Mutations of a helical minibinder against a CpXC motif protein

The target is a CpXC motif protein from Actinomycetota, and the sequence used here may be one domain of a longer chain. The family is named for its Cys-Pro-X-Cys motifs, two of which appear in this sequence.

Target sequence: MPADDELPLARTNAEAHVFLSLQPCPSCGETRGDYRSSVIRAGRDLASRYTAVCPRCGHERVYRFRIPEEILHAQAGEVVFGGDEPSQLLDPGQWLAYADDRARRVPATRTGLDPEQRRGARHALATAIAALDEVLKFAPPGAEVVPISAFTTSAGRAVLDREPGRFGTVRLRAVRDTYALRLPQWRG

The binder is a 65-residue minibinder, and the first incumbent is this design.

Starting binder sequence: NNLEGLSAPEKFDFSERLHAIAVEVLRVIFPKHPKLEEEDLNQFKATGDDEELTKAIREAAEAQL

Computed backbone of the complex, before any changes:
């Protein structure tokens, strides 16, 4: 078994679940999965383990992550994927695609929605904001663009190649701020 | 607390909080109880999201009272 310092870091349970949602079943390619999480002993410390039985083909998927020394505590209703350091699990292209996916789930208007639907919309919007913050973490202070060296996956690089202008820091902050201004509209 | 009646945002909040608490508690308890088996410490999804871990944490906390 790998030692604790060899496991990839999941800064939060939320970040781990985003990463897992992107992983295709090695047997059949299905990305859907209902992951069961555990805290396990790994050497002299703890690690997290996530398991799912593929809903399409029954293959057992198992992932393990290193747990950070200091645990982040988000407040209720807050979506946070990690601290100030960039993700080690997703690159900026993957984070932007995730932000877009979550933002697309937000209805244009709250008219006719019940409180549960409004809370769900708010959560999706808060998640999109948090994912945009993750993209911005890859840009050094004062940088005008997320550096190309940060795009470490083929999926993330494909996002960059299709829409390179989206990784300017001014534009990213403007979109993030636009979403943040919409949050109060979605009171639960 | 029954997860079946919770909305997706409420399940998210609960899962994040429970994970954080589980790690902090187990980091304190684990060194003091070196004979605890790995299986005894956690099964987040055995009966629902985090339910088995919650039970184990509650029982460990009650044993310390």
């Amino acid at each position: 078994m790998p030692a604790d310092d060899e496991l990839p870091l999941a800064r939060t349970n939320a970040e781990a679940h985003v990463f897992l949602s992107l992983q295709p079943c090695p047997s059949c390619g299905e990305t859907r999965g209902d992951y069961r999480s555990s805290v396990i002993r790994a050497g002299r410390d703890l690690a997290s383990r996530y398991t799912a039985v593929c809903p399409r083909c029954g293959h057992e998927r198992v992932y393990r992550f290193r747990i950070p020394e200091e645990i982040l505590h988000a407040q209720a209703g807050e979506v946070v994927f990690g601290g100030d350091e960039p993700s080690q699990l997703l690159d900026p292209g993957q984070w932007l695609a995730y932000a877009d996916d979550r933002a697309r789930r937000v209805p244009a208007t709250r008219t006719g929605l019940d409180p549960e639907q409004r809370r769900g919309a708010r959560h999706a919007l808060a998640t999109a904001i948090a994912a945009l913050d993750e993209v911005l973490k890859f840009a050094p202070p004062g940088a005008e663009v997320v550096p190309i060296s940060a795009f470490t996956t083929s999926a993330g690089r494909a996002v960059l190649d299709r829409e390179p202008g989206r990784f300017g820091t001014v534009r990213l902050r403007a979109v993030r701020d636009t979403y943040a201004l919409r949050l109060p509209q979605w009171r639960g | 607390n029954n997860l079946e009646g919770l909305s997706a945002p409420e399940k998210f909040d609960f899962s994040e909080r429970l994970h954080a608490i589980a790690v902090e508690v187990l980091r304190v308890i684990f060194p003091k109880h070196p004979k605890l088996e790995e299986e005894d410490l956690n099964q987040f999804k055995a009966t629902g999201d985090d339910e088995e871990l919650t039970k184990a944490i509650r029982e460990a906390a009650e044993a310390q009272l």

Both the complexes and the binding outcomes described here are computed predictions, not laboratory measurements.

The site on the target is a mixed surface. Target strand residues Val39, Ile40, Arg41, Asp45 and Leu46 form one side, the loops around Ile67 to His73 and Ala76 to Val79 form another, and helical residues Asn13, Ala14, Arg119, Gly120 and His123 complete it. The binder lays its long first helix, roughly Pro9 to Phe30, across this surface, and the segment after the helix runs beside the target's strands.

The first mutant combines p.Asp13Ser, p.Glu24Gln and p.Gln43Asp. In the incumbent, binder Asp13 packs against target Ala76 and its side chain hydrogen-bonds to the backbone of Gly77; Glu24 hydrogen-bonds to target His73; Gln43 has no steady contact. The combination is expected to reduce affinity greatly. The new side chains cannot be placed reliably, but the loss of negative charge at positions 13 and 24 may contribute.

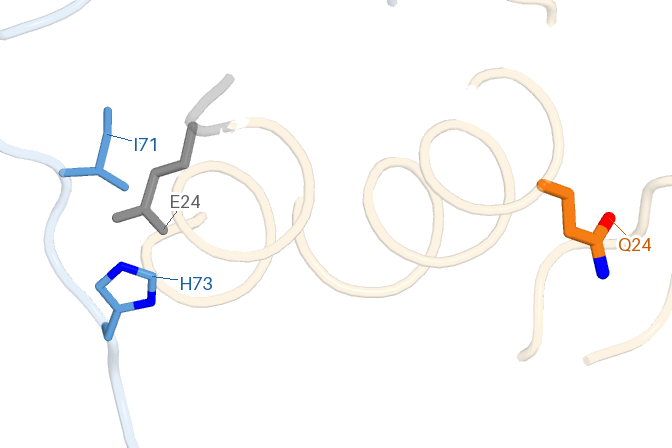
Close-up of p.Glu24Gln laid onto the earlier design's pose, with the old side chain gray, the new one orange and target Ile71 and His73 blue. Here and below, any dashes link polar atoms that lie close in one sampled model; a bond that most other predictions lack is treated as absent in the text.

The next mutant carries p.Pro9Leu, p.Phe12Tyr and p.Asp13Thr. Pro9 sits against target Arg119, Gly120 and His123, near the start of the helix, while Phe12 packs on target Ala14, Val79 and His123. Asp13 makes the Ala76 and Gly77 contacts already described. Binding is predicted to weaken severely. No dependable pose shows why, and the three mutations cannot be separated; the added hydroxyl of Tyr12 may suit this partly nonpolar patch poorly.

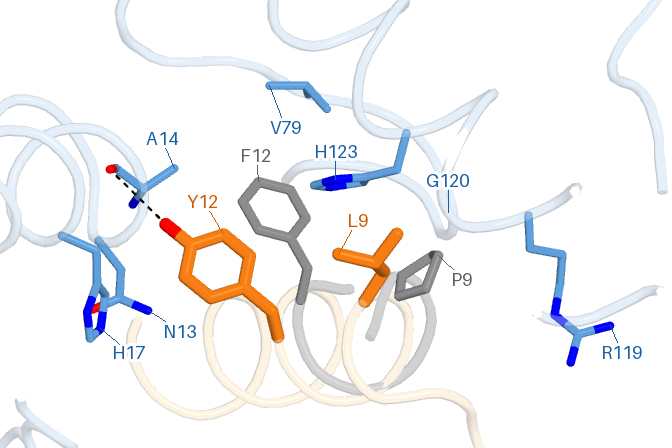
Close-up of p.Pro9Leu and p.Phe12Tyr, with target residues including Asn13, Ala14, Val79, Arg119 and His123.

A single mutation follows, p.His19Ser. Binder His19 lies mid-helix and packs on target Asn13. The change is predicted to be highly damaging. The modelled position of Ser19 is too uncertain to interpret, though its smaller side chain probably covers less of Asn13.

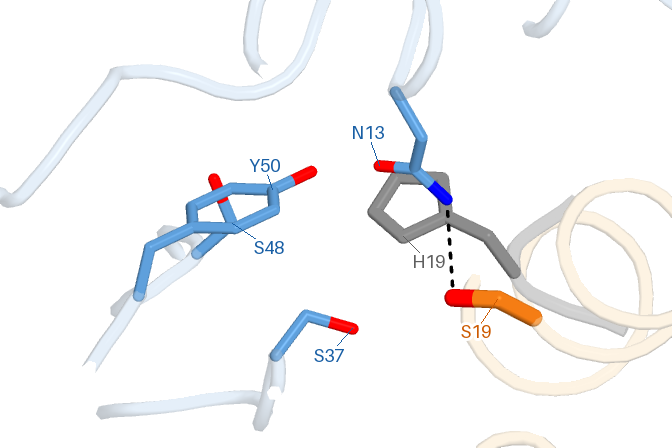
Close-up of p.His19Ser, with target residues Asn13, Ser37, Ser48 and Tyr50.

Another triple mutant joins p.Pro9Leu, p.Leu36Gly and p.Glu38Asp. Pro9 has the helix-start contacts given above, Leu36 lies in the loop after the helix and only grazes target Arg41, and Glu38, on the binder's strand, packs on target Ile40. Predicted affinity decreases, clearly but less drastically than in the mutants so far. The pose is not trustworthy. Gly36 has no side chain to offer Arg41, which may be part of the cost, but the blame cannot be divided.

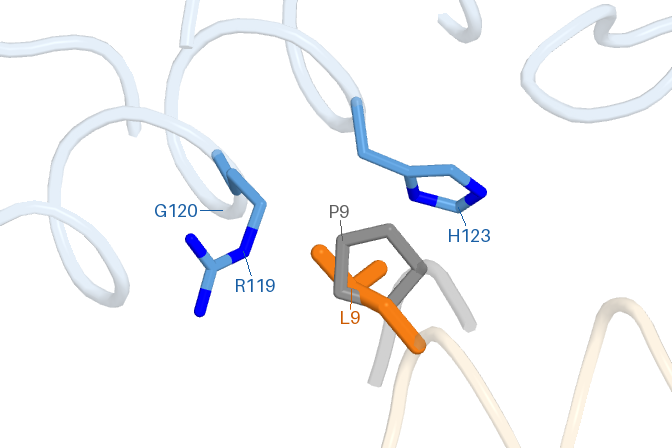
Close-up of p.Pro9Leu, with target residues Arg119, Gly120 and His123.

The mutation p.Pro34Leu is tested alone. Pro34 belongs to the same loop and makes only light contact with target Arg41. The mutant is expected to bind less well than the incumbent, by a plain margin. So slight a contact does not explain the loss, and the model gives no firm position for Leu34; a stiff proline may simply help hold the loop in shape.

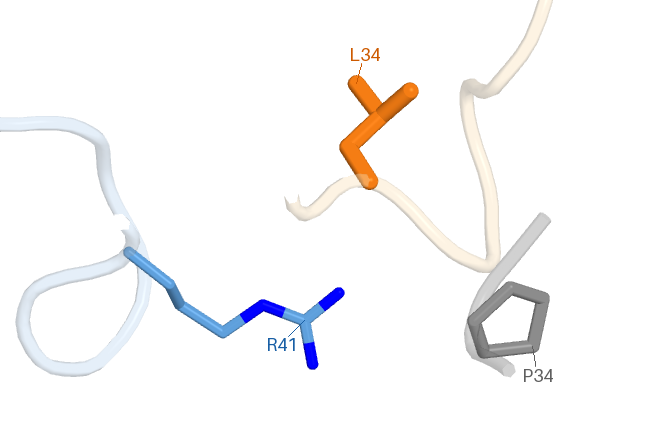
Close-up of p.Pro34Leu laid onto the earlier design's pose, with target Arg41.

Three positions change together in the mutant with p.Phe12Leu, p.Leu26Ala and p.Glu38Met. Phe12 covers target Ala14, Val79 and His123, Leu26 packs on target Val39 from the helix, and Glu38 rests on target Ile40. The set is predicted to be damaging, to a plain degree. Its contacts cannot be read with confidence. Leu12 and Ala26 are both smaller than what they replace, so lost nonpolar cover is a reasonable suspicion.

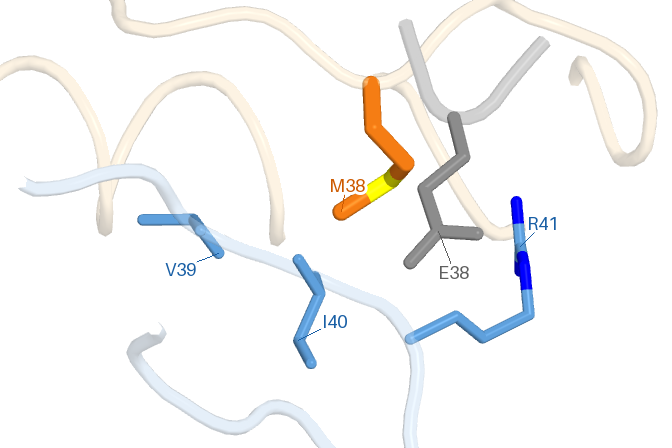
Close-up of p.Glu38Met, with target residues Val39, Ile40 and Arg41.

Now p.Arg27Pro, toward the end of the helix. Arg27 is the busiest residue of the incumbent: it forms a salt bridge with target Asp45, packs on Leu46 and Glu69, and hydrogen-bonds through its side chain to the backbone of Pro68 and Glu69. Predicted affinity falls steeply. There is no reliable pose for Pro27, but proline has no charge to pair with Asp45 and tends to disrupt helices.

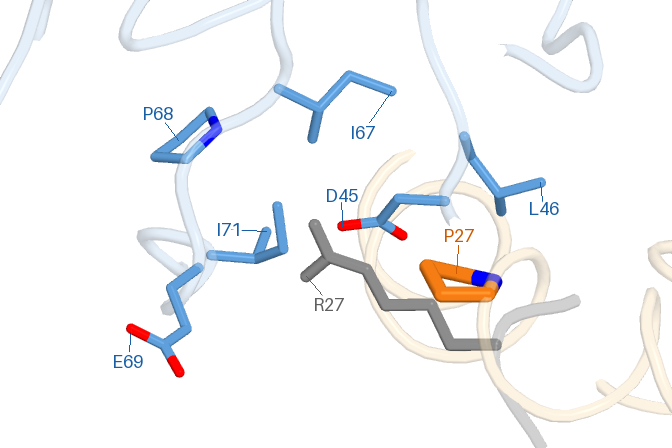
Close-up of p.Arg27Pro laid onto the earlier design's pose, with target residues including Asp45, Leu46, Pro68 and Glu69.

The mutation p.Lys45Met changes a loop residue that brushes against target Arg36. Binding is predicted to weaken, plainly though not drastically. The contacts offer no explanation: both Lys45 and Arg36 are positively charged, so removing one charge might have been expected to help. Met45 itself has no dependable placement.

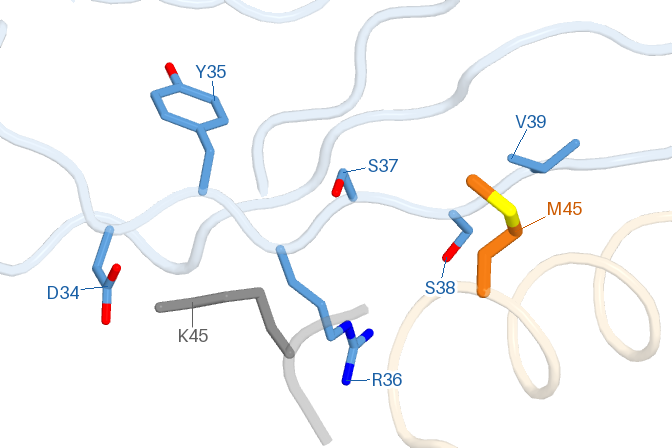
Close-up of p.Lys45Met laid onto the earlier design's pose, with target residues including Arg36, Ser37, Ser38 and Val39.

Back on the helix, p.Ala20Val enlarges a small residue that lightly touches target Ile71, Leu72 and His73. The mutant is expected to enhance affinity by a clear margin, and it becomes the incumbent, so Val20 is carried forward. Val20 now packs firmly on Ile71 and His73. Elsewhere, binder Leu26 gains packing on target Leu46, and the backbone of binder His33 hydrogen-bonds to target Arg41. The likely reason is that the larger nonpolar side chain covers more of the surface.

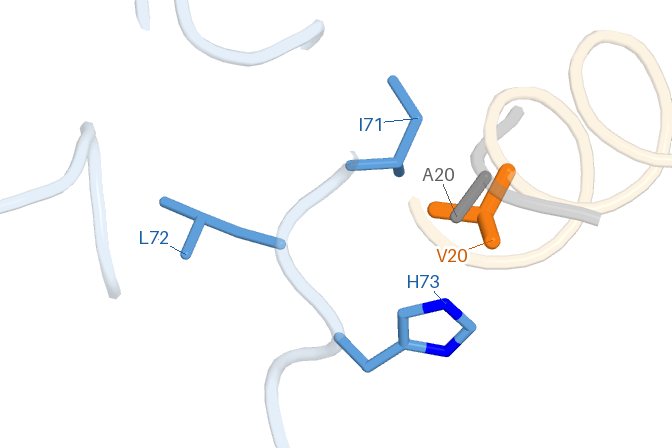
Close-up of p.Ala20Val, with target residues Ile71, Leu72 and His73.

From this incumbent comes the mutant with p.Asp13Ser, p.Asn42Tyr and p.Ala46Gly. Asp13 keeps its contacts with target Ala76 and Gly77; Asn42 lightly touches target Ser38 and Arg49, and Ala46 lightly touches Arg36, both from loop positions. The combination is predicted to be strongly damaging. The model does not settle on a usable pose. Ser13 lacks the charge of Asp13, as it did in the first mutant, but here too it arrives with other changes.

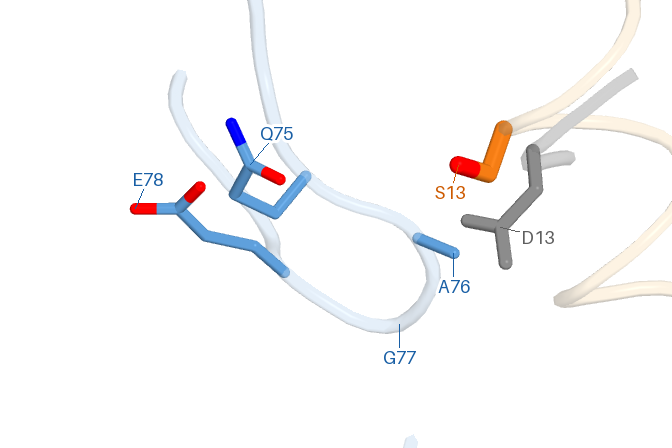
Close-up of p.Asp13Ser, with target residues Gln75, Ala76, Gly77 and Glu78.

With p.Asp13Glu, position 13 changes alone and keeps its negative charge. The old Asp13 packs on target Ala76 and bonds to the Gly77 backbone. Predicted affinity decreases, by a plain amount. Glu13 keeps the hydrogen bond but loses the packing on Ala76, while Val20 loses its packing on target His73 and Leu26 its packing on Leu46. The longer side chain probably fits less well here.

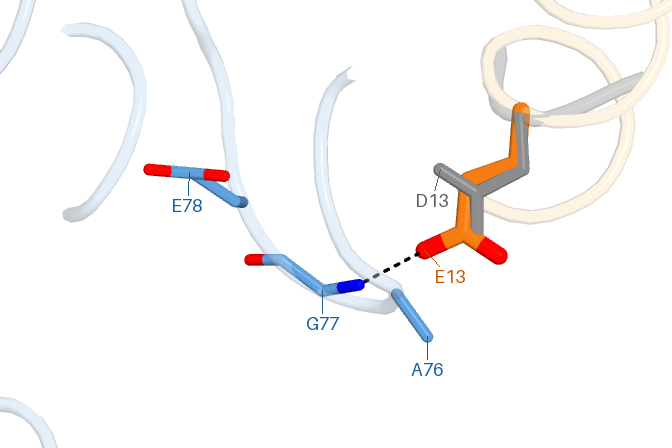
Close-up of p.Asp13Glu, with target residues Ala76, Gly77 and Glu78.

The next mutant combines p.Phe30Ala, p.Leu36Ile and p.Asn42Ser. Phe30, at the end of the helix, packs on target Arg41 and Leu46; Leu36 grazes Arg41; Asn42 lightly touches Ser38 and Arg49. Binding is predicted to strengthen greatly. This mutant becomes the incumbent, carrying Ala30, Ile36 and Ser42 along with Val20. The backbones of Ala30, Ile36 and Glu37 now hydrogen-bond to target Arg41, Glu38 packs on and hydrogen-bonds to target Ser38, and Ser42 packs on target Arg36. In exchange, Ser15 loses a hydrogen bond to target Asn13 and Leu26 its packing on Leu46. Removing the bulky Phe30 may let the binder sit closer to Arg41, but nothing here separates the three mutations.

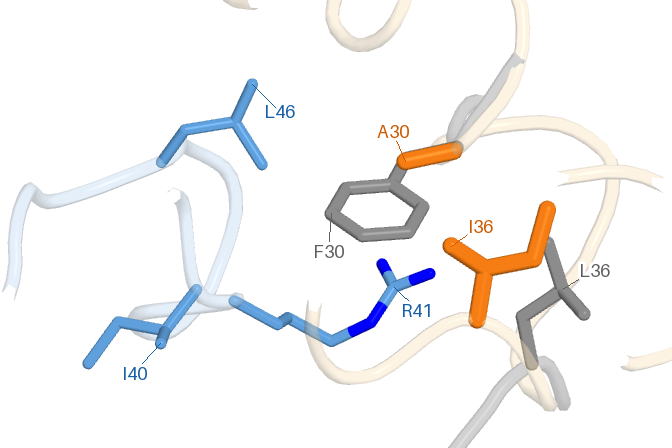
Close-up of p.Phe30Ala and p.Leu36Ile, with target residues Ile40, Arg41 and Leu46.

Position 16 comes next, with p.Glu16Asp. Binder Glu16 hydrogen-bonds to target Asn13, packs on Asn13 and Ala14, and uses its side chain to reach the backbone of Ala14. The mutant is expected to reduce affinity sharply. Asp16 keeps its contacts with Asn13 but loses both with Ala14, and the whole pose shifts. Leu6 gains packing on target Gly120, Glu10 a salt bridge with Arg119, and Phe12 packing on Asn13, yet Phe12 leaves Val79 and His123, and Val20 leaves His73. The shorter side chain is probably unable to hold both neighbors.

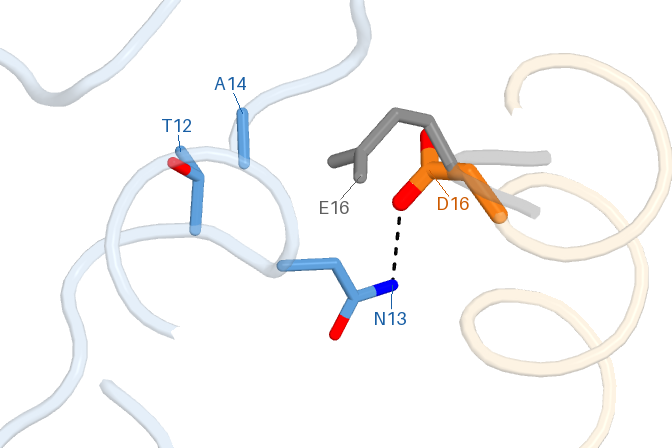
Close-up of p.Glu16Asp, with target residues Thr12, Asn13 and Ala14.

The mutation p.Arg27Lys keeps a positive charge at the position that pairs with target Asp45, packs on Leu46 and Glu69, and bonds to the backbone of Pro68 and Glu69. It is nevertheless predicted to be severely damaging. Only the hydrogen bond to the Glu69 backbone remains. Positive charge alone therefore seems insufficient, and the larger, more richly hydrogen-bonding end of arginine appears to matter.

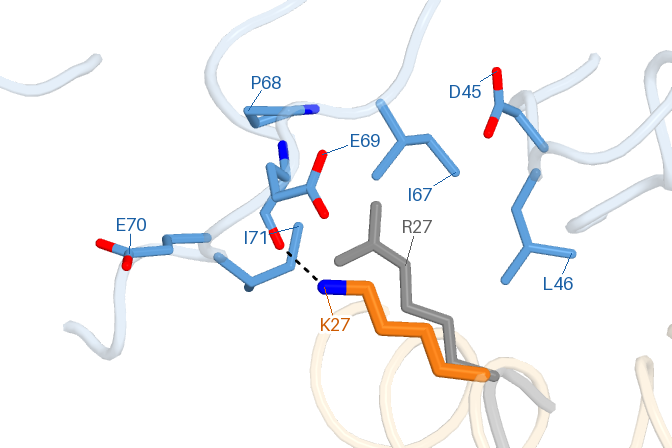
Close-up of p.Arg27Lys, with target residues including Asp45, Leu46, Pro68 and Glu69.

In p.Glu16Gln, the length of the side chain is kept and its charge removed, at the position that holds target Asn13 and Ala14. Predicted affinity drops by a large amount. Gln16 retains every listed contact of Glu16, and Ser15 even gains a hydrogen bond to Asn13. The losses are distant: the Arg27 salt bridge with Asp45, the Glu37 backbone pairing with Arg41 and the Glu38 hydrogen bond to Ser38. The local contacts do not explain this result, though the missing negative charge may.

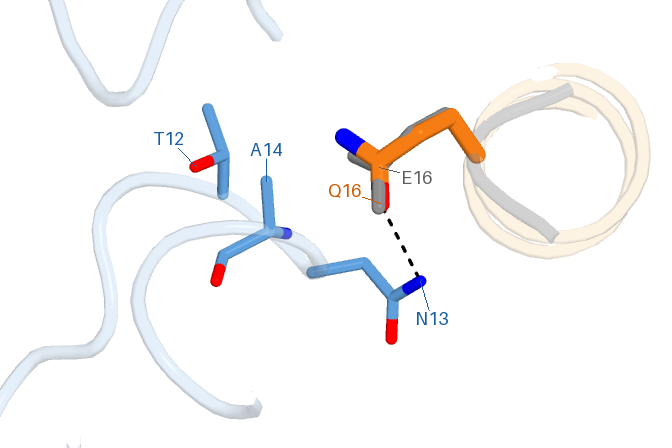
Close-up of p.Glu16Gln, with target residues Thr12, Asn13 and Ala14.

A further triple mutant holds p.Pro9Gln, p.Arg27Tyr and p.Glu39Ser. In the present incumbent Pro9 packs on target His123 alone, Arg27 has its full set of contacts, and Glu39 pairs backbone to backbone with target Val39. Binding is predicted to weaken very strongly. The modelled interface is too uncertain to interpret, but Tyr27 has no positive charge for Asp45, a plausible part of the loss.

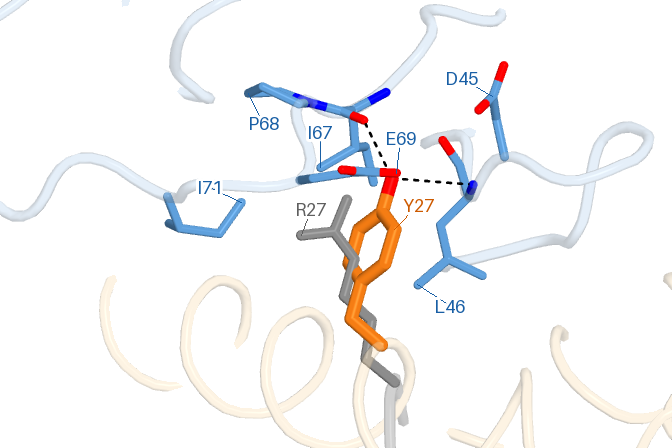
Close-up of p.Arg27Tyr, with target residues including Asp45, Leu46, Pro68 and Glu69.

The mutant with p.Asp13Glu, p.Arg27Lys and p.Ser42Asp revisits two positions and adds a third. Asp13 contacts target Ala76 and Gly77, Arg27 spans Asp45 to Glu69, and Ser42 packs on target Arg36. The combination is expected to be much poorer than the incumbent. No clear pose emerges. Glu13 and Lys27 are each predicted to be harmful alone, so they may account for much of the result, while the effect of Asp42 stays unknown.

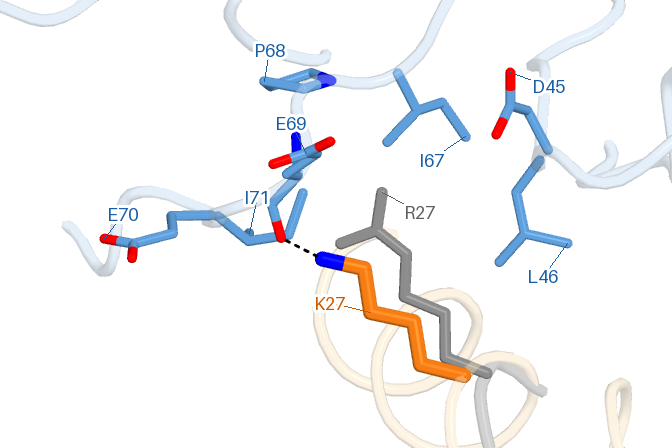
Close-up of p.Arg27Lys in this triple mutant, with target residues including Asp45, Leu46, Pro68 and Glu69.

Finally, p.His19Arg places a longer, positively charged side chain where His19 packs on target Asn13. The mutation is predicted to be highly damaging. Arg19 has no reliable placement, but its size and charge probably suit this spot badly.

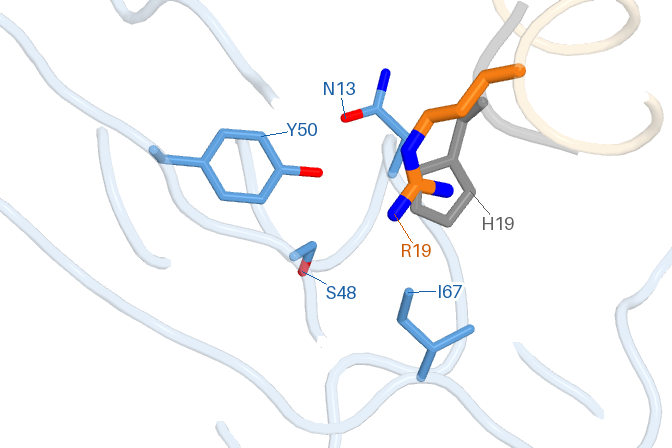
Close-up of p.His19Arg, with target residues Asn13, Ser48, Tyr50 and Ile67.

The incumbent that remains is the overall best. It differs from the starting design by p.Ala20Val, p.Phe30Ala, p.Leu36Ile and p.Asn42Ser, and its predicted affinity is far higher.

Final binder sequence: NNLEGLSAPEKFDFSERLHVIAVEVLRVIAPKHPKIEEEDLSQFKATGDDEELTKAIREAAEAQL

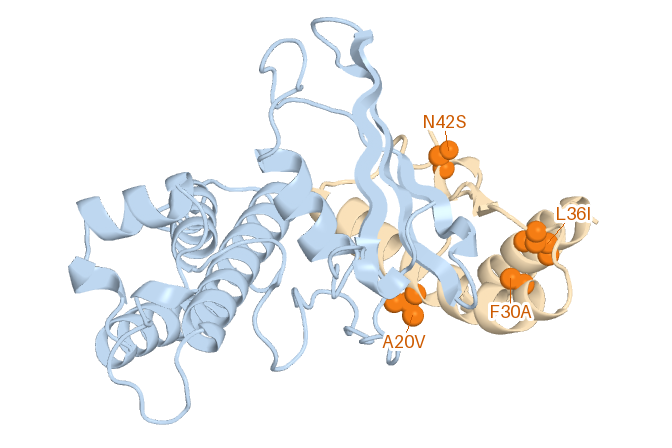
The whole final complex, with the target pale blue, the binder pale orange and the side chains that differ from the start shown as orange spheres.

Taken together, the predictions favor a binder whose helix meets this target with specific side chains at a few positions. Position 27 calls for arginine, which reaches target Asp45, Leu46, Pro68 and Glu69 at once; lysine and proline each fail alone, and tyrosine fails in company. Position 16 calls for glutamate, since neither the shorter aspartate nor the uncharged glutamine is tolerated. Position 13 favors aspartate over glutamate, while serine and threonine there appear only in poor combinations. Position 19 favors histidine over both a small serine and a large, charged arginine.

Near target Ile71 and His73, position 20 rewards a modest nonpolar side chain such as valine. Phe12 and Leu26 supply nonpolar cover in the final model, but their replacements are tested only in groups, so their individual worth is unproven.

Beside the target's strands, the favored design relies largely on the backbone: residues 30, 33, 36 and 37 all bond to Arg41. Small Ala30, Ile36 and Ser42 accompany that arrangement, though their separate shares are unknown. Pro34 and Lys45 are best left alone, even though their contacts do not show why. What to avoid, on these predictions, is trading away the charge or the length of a side chain that already fits, and assuming that a similar residue will do the same job.